The target is a DoxX family protein from Gordonia alkanivorans.

Target sequence: MDTDEGVGGVASTDRESKAARVFGLVLAGVGIAHWLRPAAFDDLTSRAFPTDTRRWTLRNGTTEALLGVAIASRRLRPVGLVGLLGYVAFLAWRGVQARG

Starting minibinder: DEDEDEDEDEEEEEEEEEEEENDRFALKLLKVLKPLMEYLIAVLEQAIAENEAAGEGGPYSEAEIAVMEAALALLAIHAEYNAALIIELEEELQ

In silico complex, binder last:
């Protein structure tokens, strides 16, 4: 009924917004870590990008930072979430290609 | 020849000091991020499981689940790698 759905909907929406904001901030932090210590992330990057690895480390860090900020923002979150899907699909594709 | 060697050694020393400072900042950042990533992984796994258990009447659309699964995959990769990196940085800095 309307009362139960209203209460559940409000609580679910608020929890989802808080979780999305925390995820965005964490992703942005991880992205910033790539720029603080790119050599430390080059080994991870090389798993999908074995050539020109340093450049990809910085590109991926920037992408994650931008996506993280967008997801943390309520206004930009839909764009950030679509970008997240594309980025993860791209990483998965590159990872499969690097193995094979 | 001697002057060139001294300038080169000085530049290399400064680069090493900056790299160590960046490693210390990165270690601190990763240590803060680690428990937050673990929390987010638990929240996402729980939300996906609750939606699956609810079946057809679950609170999340297929698009929302796809986003949650993408987020979980990215978190899992980074959490695994960052945990190993924390150990490596602690060994190098200590």
């Amino acid at each position: 009924m309307d009362t139960d759905e209203g209460v559940g909907g409000v609580a679910s929406t608020d929890r989802e917004s808080k979780a999305a904001r925390v995820f965005g901030l964490v992703l942005a932090g991880v992205g910033i870590a790539h720029w603080l210590r790119p050599a430390a992330f080059d080994d991870l990057t090389s798993r999908a990008f074995p050539t020109d690895t340093r450049r990809w480390t910085l590109r991926n860090g920037t992408t994650e930072a931008l996506l993280g900020v967008a997801i943390a923002s309520r206004r930009l979150r839909p764009v950030g979430l679509v970008g997240l899907l594309g980025y993860v699909a791209f990483l998965a594709w590159r990872g499969v290609q690097a193995r094979g | 020849d001697e002057d060139e060697d001294e300038d080169e050694d000085e530049e290399e020393e400064e680069e090493e000091e900056e790299e160590e400072e960046n490693d210390r900042f990165a270690l601190k950042l990763l240590k803060v991020l680690k428990p937050l990533m673990e929390y987010l992984i638990a929240v996402l796994e729980q939300a996906i499981a609750e939606n699956e258990a609810a079946g057809e009447g679950g609170p999340y659309s297929e698009a929302e689940i796809a986003v949650m699964e993408a987020a979980l995959a990215l978190l899992a990769i980074h959490a695994e790698y960052n945990a190993a990196l924390i150990i490596e940085l602690e060994e190098e800095l200590q």

All structures and outcomes here are model predictions, and none has been checked by experiment.

## Round 1: F25E

What happens when F25E puts an acid in place of a ring on the binder's first helix?

Result: Predicted binding is stronger, and this variant becomes the template for further substitutions. F25 has no stable partner, and E25 only grazes target L36, while binder Y60 loses its packing against target E16. These contacts don't explain the gain, though glutamate may suit an exposed position better.

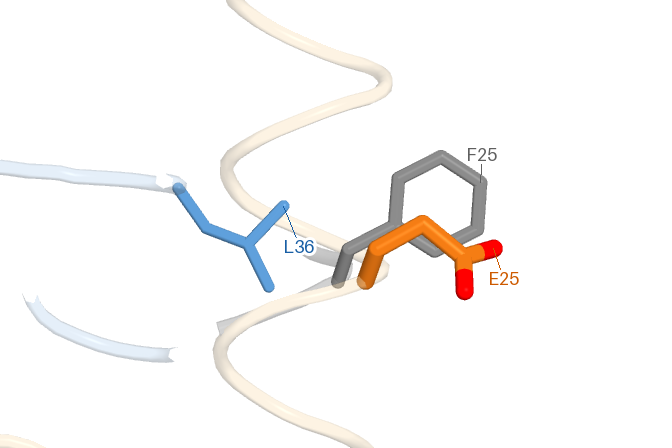
F25E beside target L36, with the old side chain gray, the new one orange and the target residue blue. Throughout, dashed lines are the polar contacts of just the one model drawn; the discussion ignores those that don't recur across predictions.

## Round 2: E19D

Does shortening a first-helix acid with E19D matter?

Result: The variant scores about level with the template, which stays. Neither side chain makes lasting contact with the target.

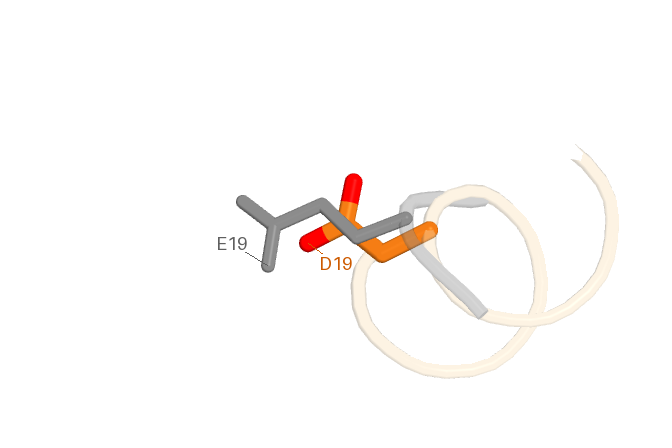
E19D, with no target residue near enough to draw.

## Round 3: A26L

How does a larger hydrophobic side chain, A26L, fare on the first helix?

Result: Predicted binding is much stronger, and A26L joins the template. Alanine reaches only target L36, whereas leucine also meets A33, R37 and F41. It probably fills space that alanine leaves empty, outweighing the contacts lost between binder L29 and target I32, and binder M37 and target V30.

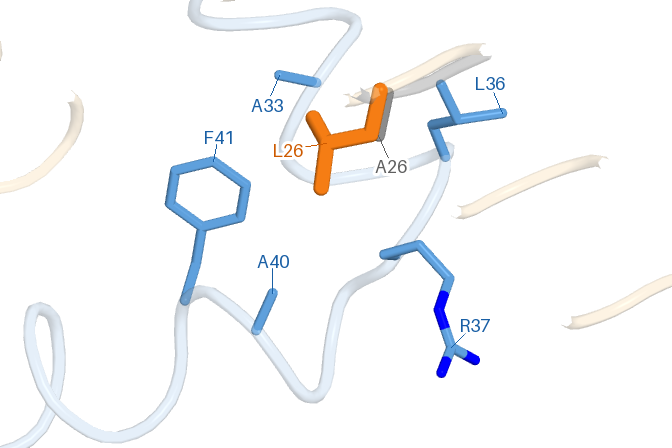
A26L among target A33, L36, R37, A40 and F41.

## Round 4: L85Y

What does L85Y do on the binder's second helix?

Result: It makes a far poorer predicted binder, so leucine stays. Leucine rests against target A40 and F41, but tyrosine keeps only A40, and binder L26 also loses target F41. The rigid ring may fit this patch badly.

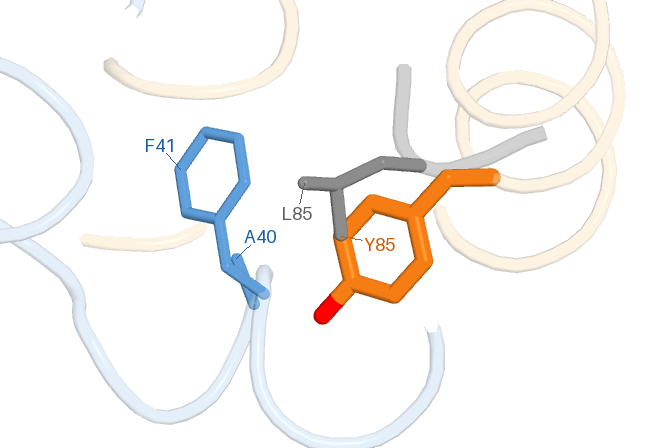
L85Y beside target A40 and F41.

## Round 5: L29M/I77T/H78A/Y81I

What comes of L29M/I77T/H78A/Y81I, which mostly alters the second helix?

Result: The variant scores far below the template and is dropped. In the template, L29 lies against target G29 and A33, and I77 brushes target L44. Binder H78 contacts target V30 and hydrogen-bonds to E64, while binder Y81 hydrogen-bonds to the target's A40 backbone and packs against A40, F41 and L44.

The variant cannot be placed reliably, so its contacts are unknown. Alanine and isoleucine side chains cannot supply those hydrogen bonds, which may matter, but no substitution is isolated.

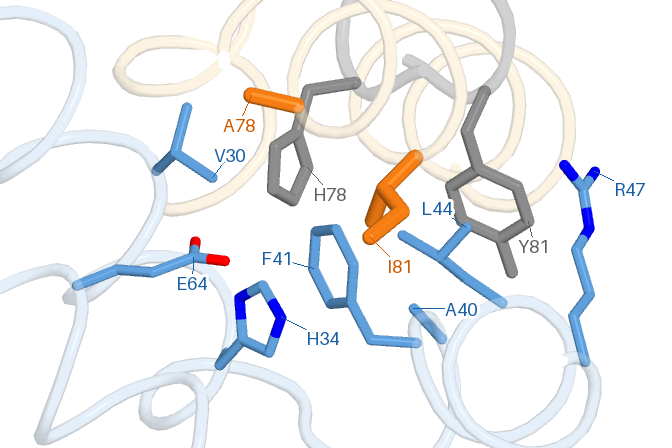
Y81I and H78A, overlaid on the template's pose, near target V30, A40, F41, L44 and E64.

## Round 6: N22K/V43E/L74Y/E92K

How does the design respond to N22K/V43E/L74Y/E92K, spread over both helices?

Result: This is a better predicted binder, and all four substitutions enter the template. K22 packs against target L36 and R37, which asparagine only skims. E43 forms a salt bridge with target R15, where valine has no steady partner. Position 74 trades target Y87 and V88 for L27 and E64, hydrogen-bonding to E64 as binder H78 loses that bond. K92, replacing an unengaged glutamate, brings a potentially repulsive charge near target R37.

Elsewhere, binder A70 and H78 gain target L85 and L44 respectively, while binder D23 and Y81 lose packing against target R37 and A40. The salt bridge and new packing plausibly help, but the credit belongs to the set.

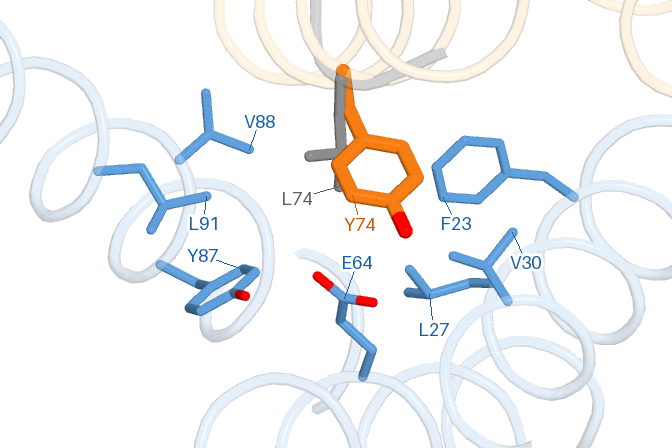
L74Y with nearby target residues, including L27, E64, Y87 and V88.

## Round 7: E25K/L33M/E43D/L75I

What about E25K/L33M/E43D/L75I, a charge reversal with three conservative swaps?

Result: Predicted binding is much weaker, and the template stands. M33 still meets target V26, G29 and V30, D43 keeps the bridge to target R15, and I75 retains target F23. K25 sits more firmly against target L36, binder L29 gains target G29, and binder A70 loses target L85. Such modest shifts don't explain the large drop.

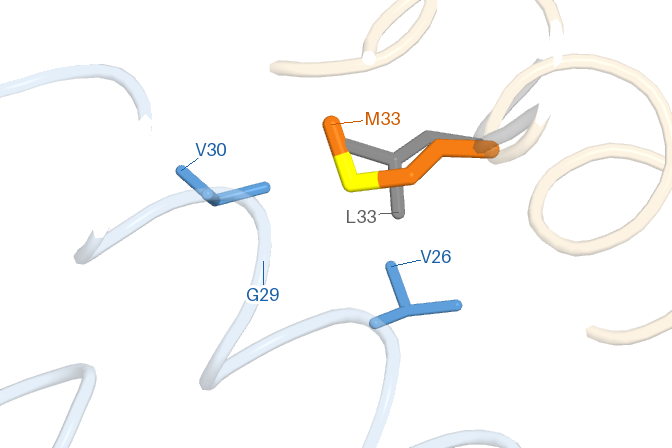
L33M against target V26, G29 and V30.

## Round 8: K22S

Does side-chain length matter when K22S trims the first helix's new lysine?

Result: Predicted binding is about the same, and K22 stays. Serine keeps target R37 but loses L36, which binder E25 picks up. Lysine therefore seems dispensable here.

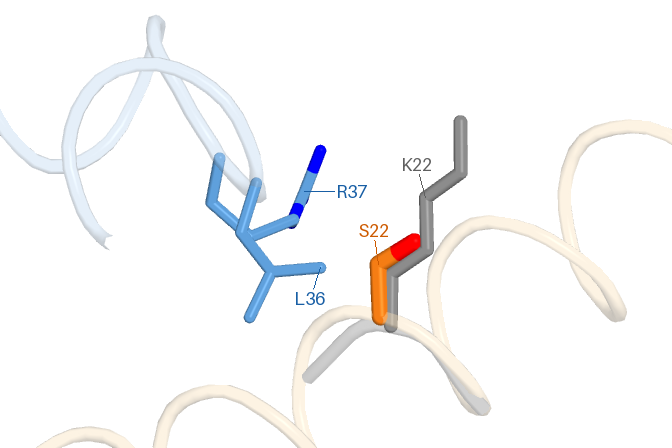
K22S beside target L36 and R37.

## Round 9: L85Q

How does binder position 85 take a flexible, polar residue, L85Q?

Result: The score hardly moves, and the template keeps leucine. Glutamine gives up target F41 and only grazes A40. Binder L26 loses target F41 too, while binder Y81 regains packing against target A40. Losing those F41 contacts is thus unlikely to explain the tyrosine result by itself.

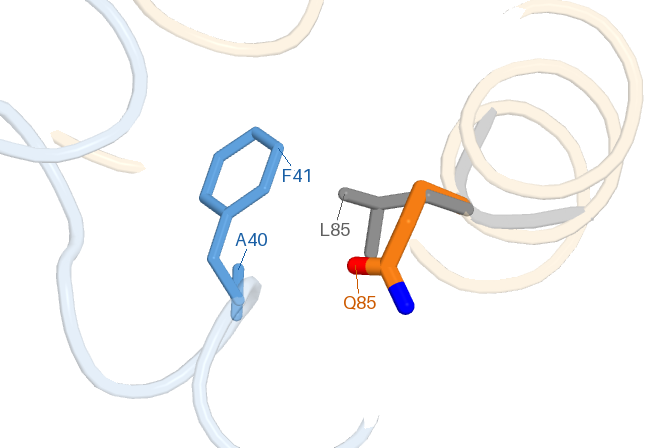
L85Q near target A40 and F41.

## Round 10: L85W

And what of tryptophan at the same position, L85W?

Result: It scores far below the template and is discarded. Like leucine, tryptophan touches target A40 and F41. However, binder L26 and Y81 both lose target F41, and Y81 loses its hydrogen bond to the target's A40 backbone. The large ring seems to crowd its neighbours, at a cost that new contacts with target G29, V30 and L44 don't repay.

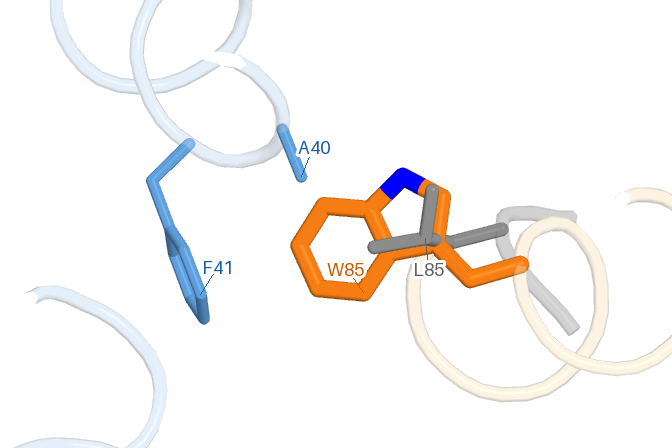
L85W with target A40 and F41.

## Round 11: Y60R

What does Y60R change in the loop between the binder's helices?

Result: Predicted binding is essentially unchanged, so Y60 remains. Tyrosine packs against target E16 and hydrogen-bonds to it, whereas arginine forms a salt bridge with it. The exchange appears roughly even.

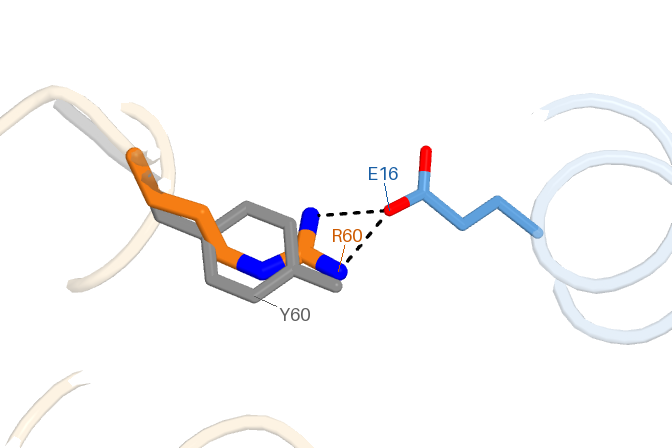
Y60R beside target E16.

## Round 12: Y39R

How does the same swap play out on the first helix, as Y39R?

Result: It gives a comparable predicted binder and is not adopted. Tyrosine leans on target V22, arginine finds no stable partner, and binder E43 loses its bridge to target R15. Neither interaction looks essential.

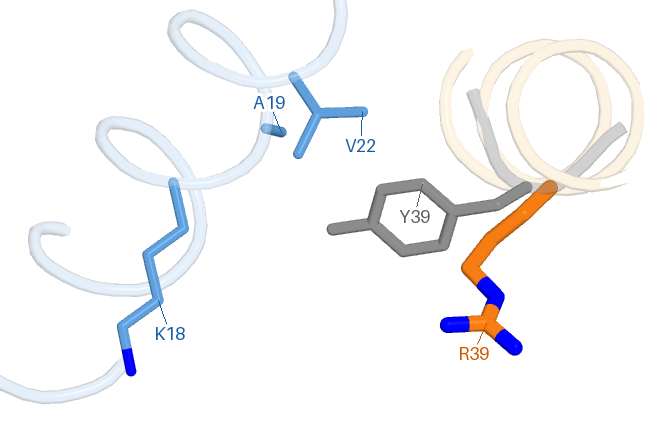
Y39R near target K18, A19 and V22.

## Round 13: L33M/L40Y/A70F/N82V

What follows when L33M/L40Y/A70F/N82V reshapes both helices?

Result: Predicted binding is far weaker, and the set is dropped. In the template, L33 and L40 cover the target's stretch from A19 to V30, A70 meets target L85 and V88, and N82 lightly touches target V30 and F41. The variant has no dependable bound structure. Its new rings might overfill the interface, and L33M also appears in round 7, but no single cause can be assigned.

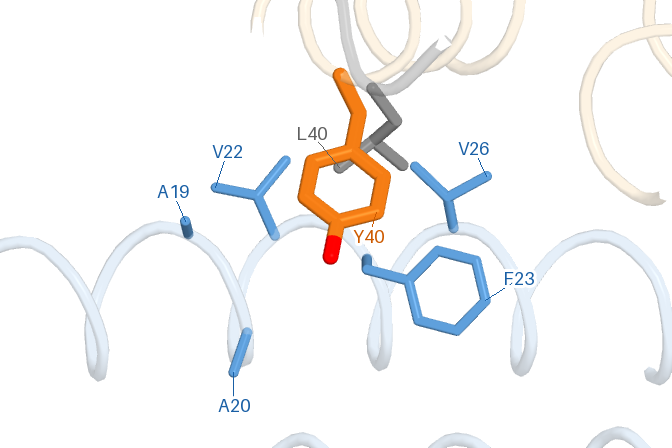
L40Y with target A19, A20, V22, F23 and V26.

## Round 14: L40M

What does changing binder position 40 alone, with L40M, do?

Result: The variant scores on a par with the template, which is retained. Methionine keeps target A19, V22 and F23 but loses V26. One flexible hydrophobic side chain apparently stands in for another.

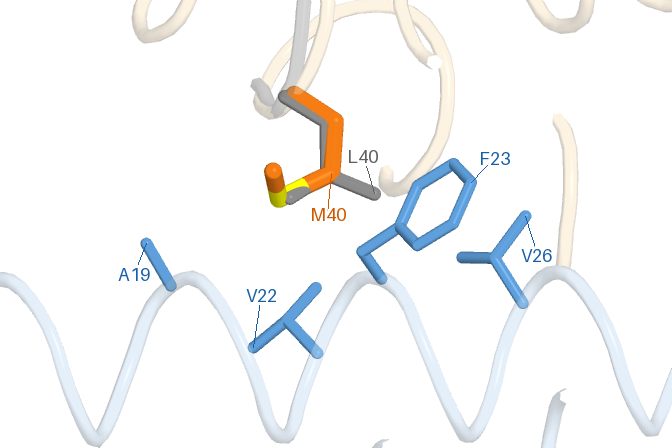
L40M among target A19, V22, F23 and V26.

## Round 15: D9S/L36T/I77V/H78Q

Where does D9S/L36T/I77V/H78Q leave the design?

Result: Predicted binding stays similar, and nothing is carried forward. Binder position 9 remains unengaged, and V77 brushes target L44 and R47 as isoleucine does. T36 keeps target V26 but loses V22, while position 78 switches from target L44 to V30. Binder Y39 and L40 also lose target V22 and A19 respectively. In this combination, histidine at 78 seems unnecessary.

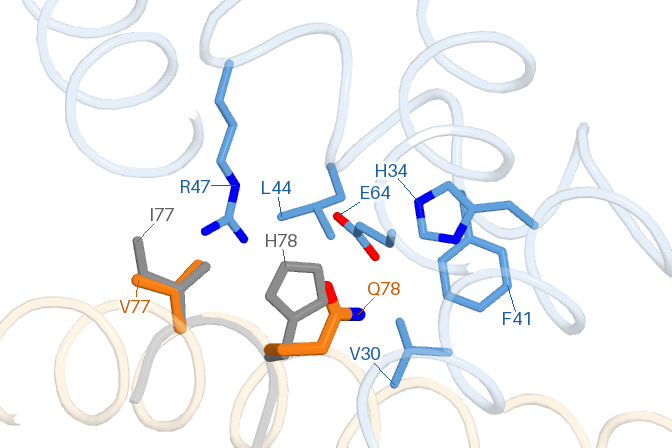
H78Q and I77V near target V30, H34, F41, L44, R47 and E64.

## Round 16: L40T

How does a small polar residue fare at binder position 40, with L40T?

Result: This is about as good a predicted binder as the template, which keeps L40. Of target A19, V22, F23 and V26, threonine retains only F23, and binder L36 loses target V26. New packing of binder E43 against target A19, and binder E25 against target L36, may compensate.

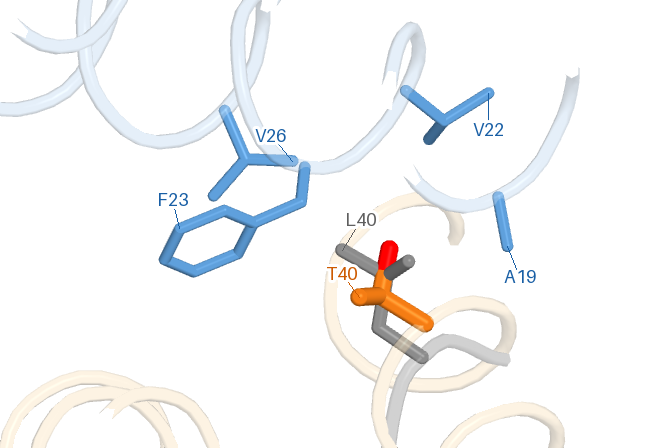
L40T beside target A19, V22, F23 and V26.

## Round 17: A66W

What is the effect of A66W on the second helix?

Result: There is no clear change in predicted binding, so alanine stays. Tryptophan settles against target L85, which alanine scarcely reaches. There seems to be room for bulk here, but little reward.

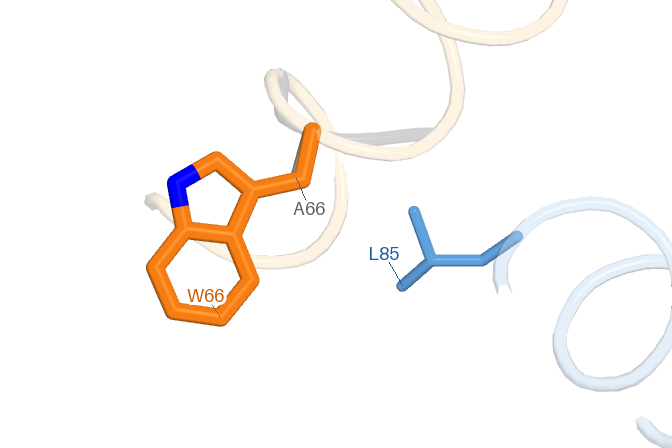
A66W beside target L85.

## Round 18: L85F

Back at binder position 85, what does L85F, a ring without tyrosine's hydroxyl, do?

Result: Predicted binding is weaker, and leucine remains. Phenylalanine keeps target A40 but loses F41, as do binder L26 and Y81 with respect to F41. All three aromatics score below leucine while glutamine holds level, suggesting that rigid bulk is the problem.

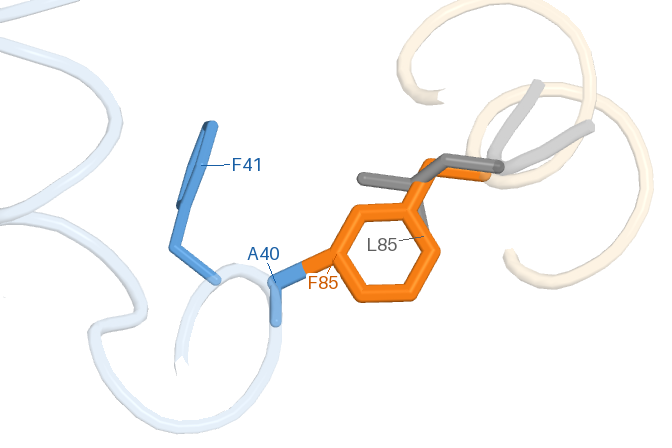
L85F near target A40 and F41.

## Round 19: L40E/E43W/A70I/Y74H

How does L40E/E43W/A70I/Y74H, which redistributes charge and bulk, compare?

Result: It scores about the same as the template and is not kept. E40 retains target A19, V22 and F23 but not V26. W43 trades the salt bridge for packing against target R15, E16 and A19, and I70 keeps target L85 and V88. H74 exchanges target L27 for Y87 and V88 while still hydrogen-bonding to E64, as binder H78 now does too. Binder L36 loses target V22 and V26. The gains and losses may cancel.

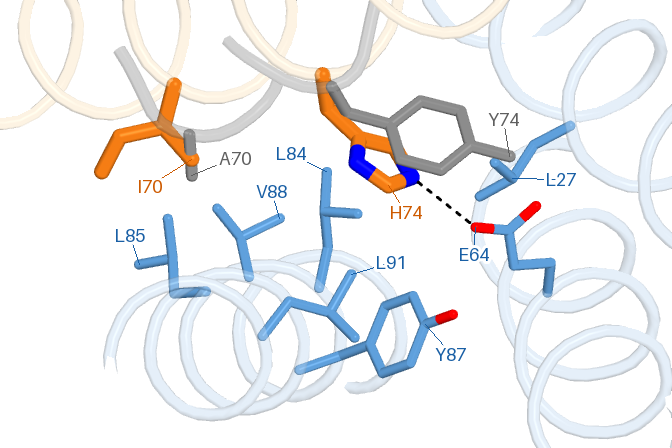
Y74H and A70I with target residues including L27, E64, L85, Y87 and V88.

## The overall design

The best design is the template from round 6, carrying N22K/F25E/A26L/V43E/L74Y/E92K. It scores far above the start, and its interface is predicted with confidence.

Final sequence: DEDEDEDEDEEEEEEEEEEEEKDRELLKLLKVLKPLMEYLIAELEQAIAENEAAGEGGPYSEAEIAVMEAALAYLAIHAEYNAALIIELEEKLQ

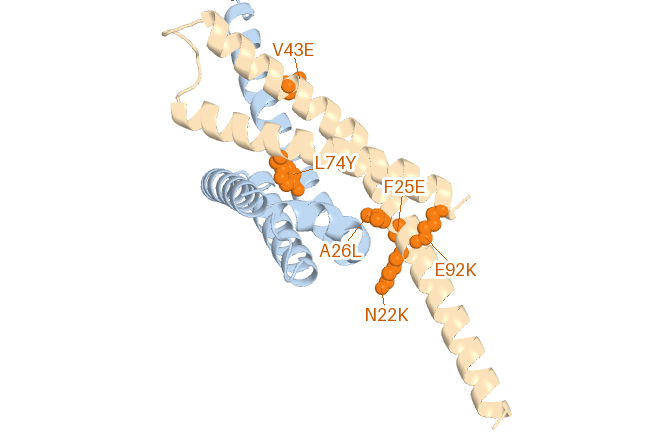
The final complex, with the target pale blue, the binder pale orange and side chains that differ from the start as orange spheres.

## What this target wants

The predictions favor a largely hydrophobic face across both binder helices. The clearest single gain is leucine at 26, reaching target A33, L36, R37 and F41, and next door glutamate is preferred to phenylalanine at 25. Binder L29, L33, M37, A71 and L75 cover the target's stretch from F23 to A33, while binder V67 and A70 meet target L81, L85 and V88, though none is tested alone.

Grouped substitutions suggest keeping side chains that both pack and hydrogen-bond: tyrosine, or perhaps histidine, at 74 for target E64, and tyrosine at 81 for the target's A40 backbone. Binder positions 22, 39, 40, 60 and 66 tolerate the single substitutions tried, and the salt bridge from 43 appears optional.

At binder position 85, the predictions favor leucine or glutamine and argue against aromatic rings. They also disfavor changing 29, 77, 78 and 81 together as in round 5, and both combinations containing L33M, although the individual culprits remain unknown.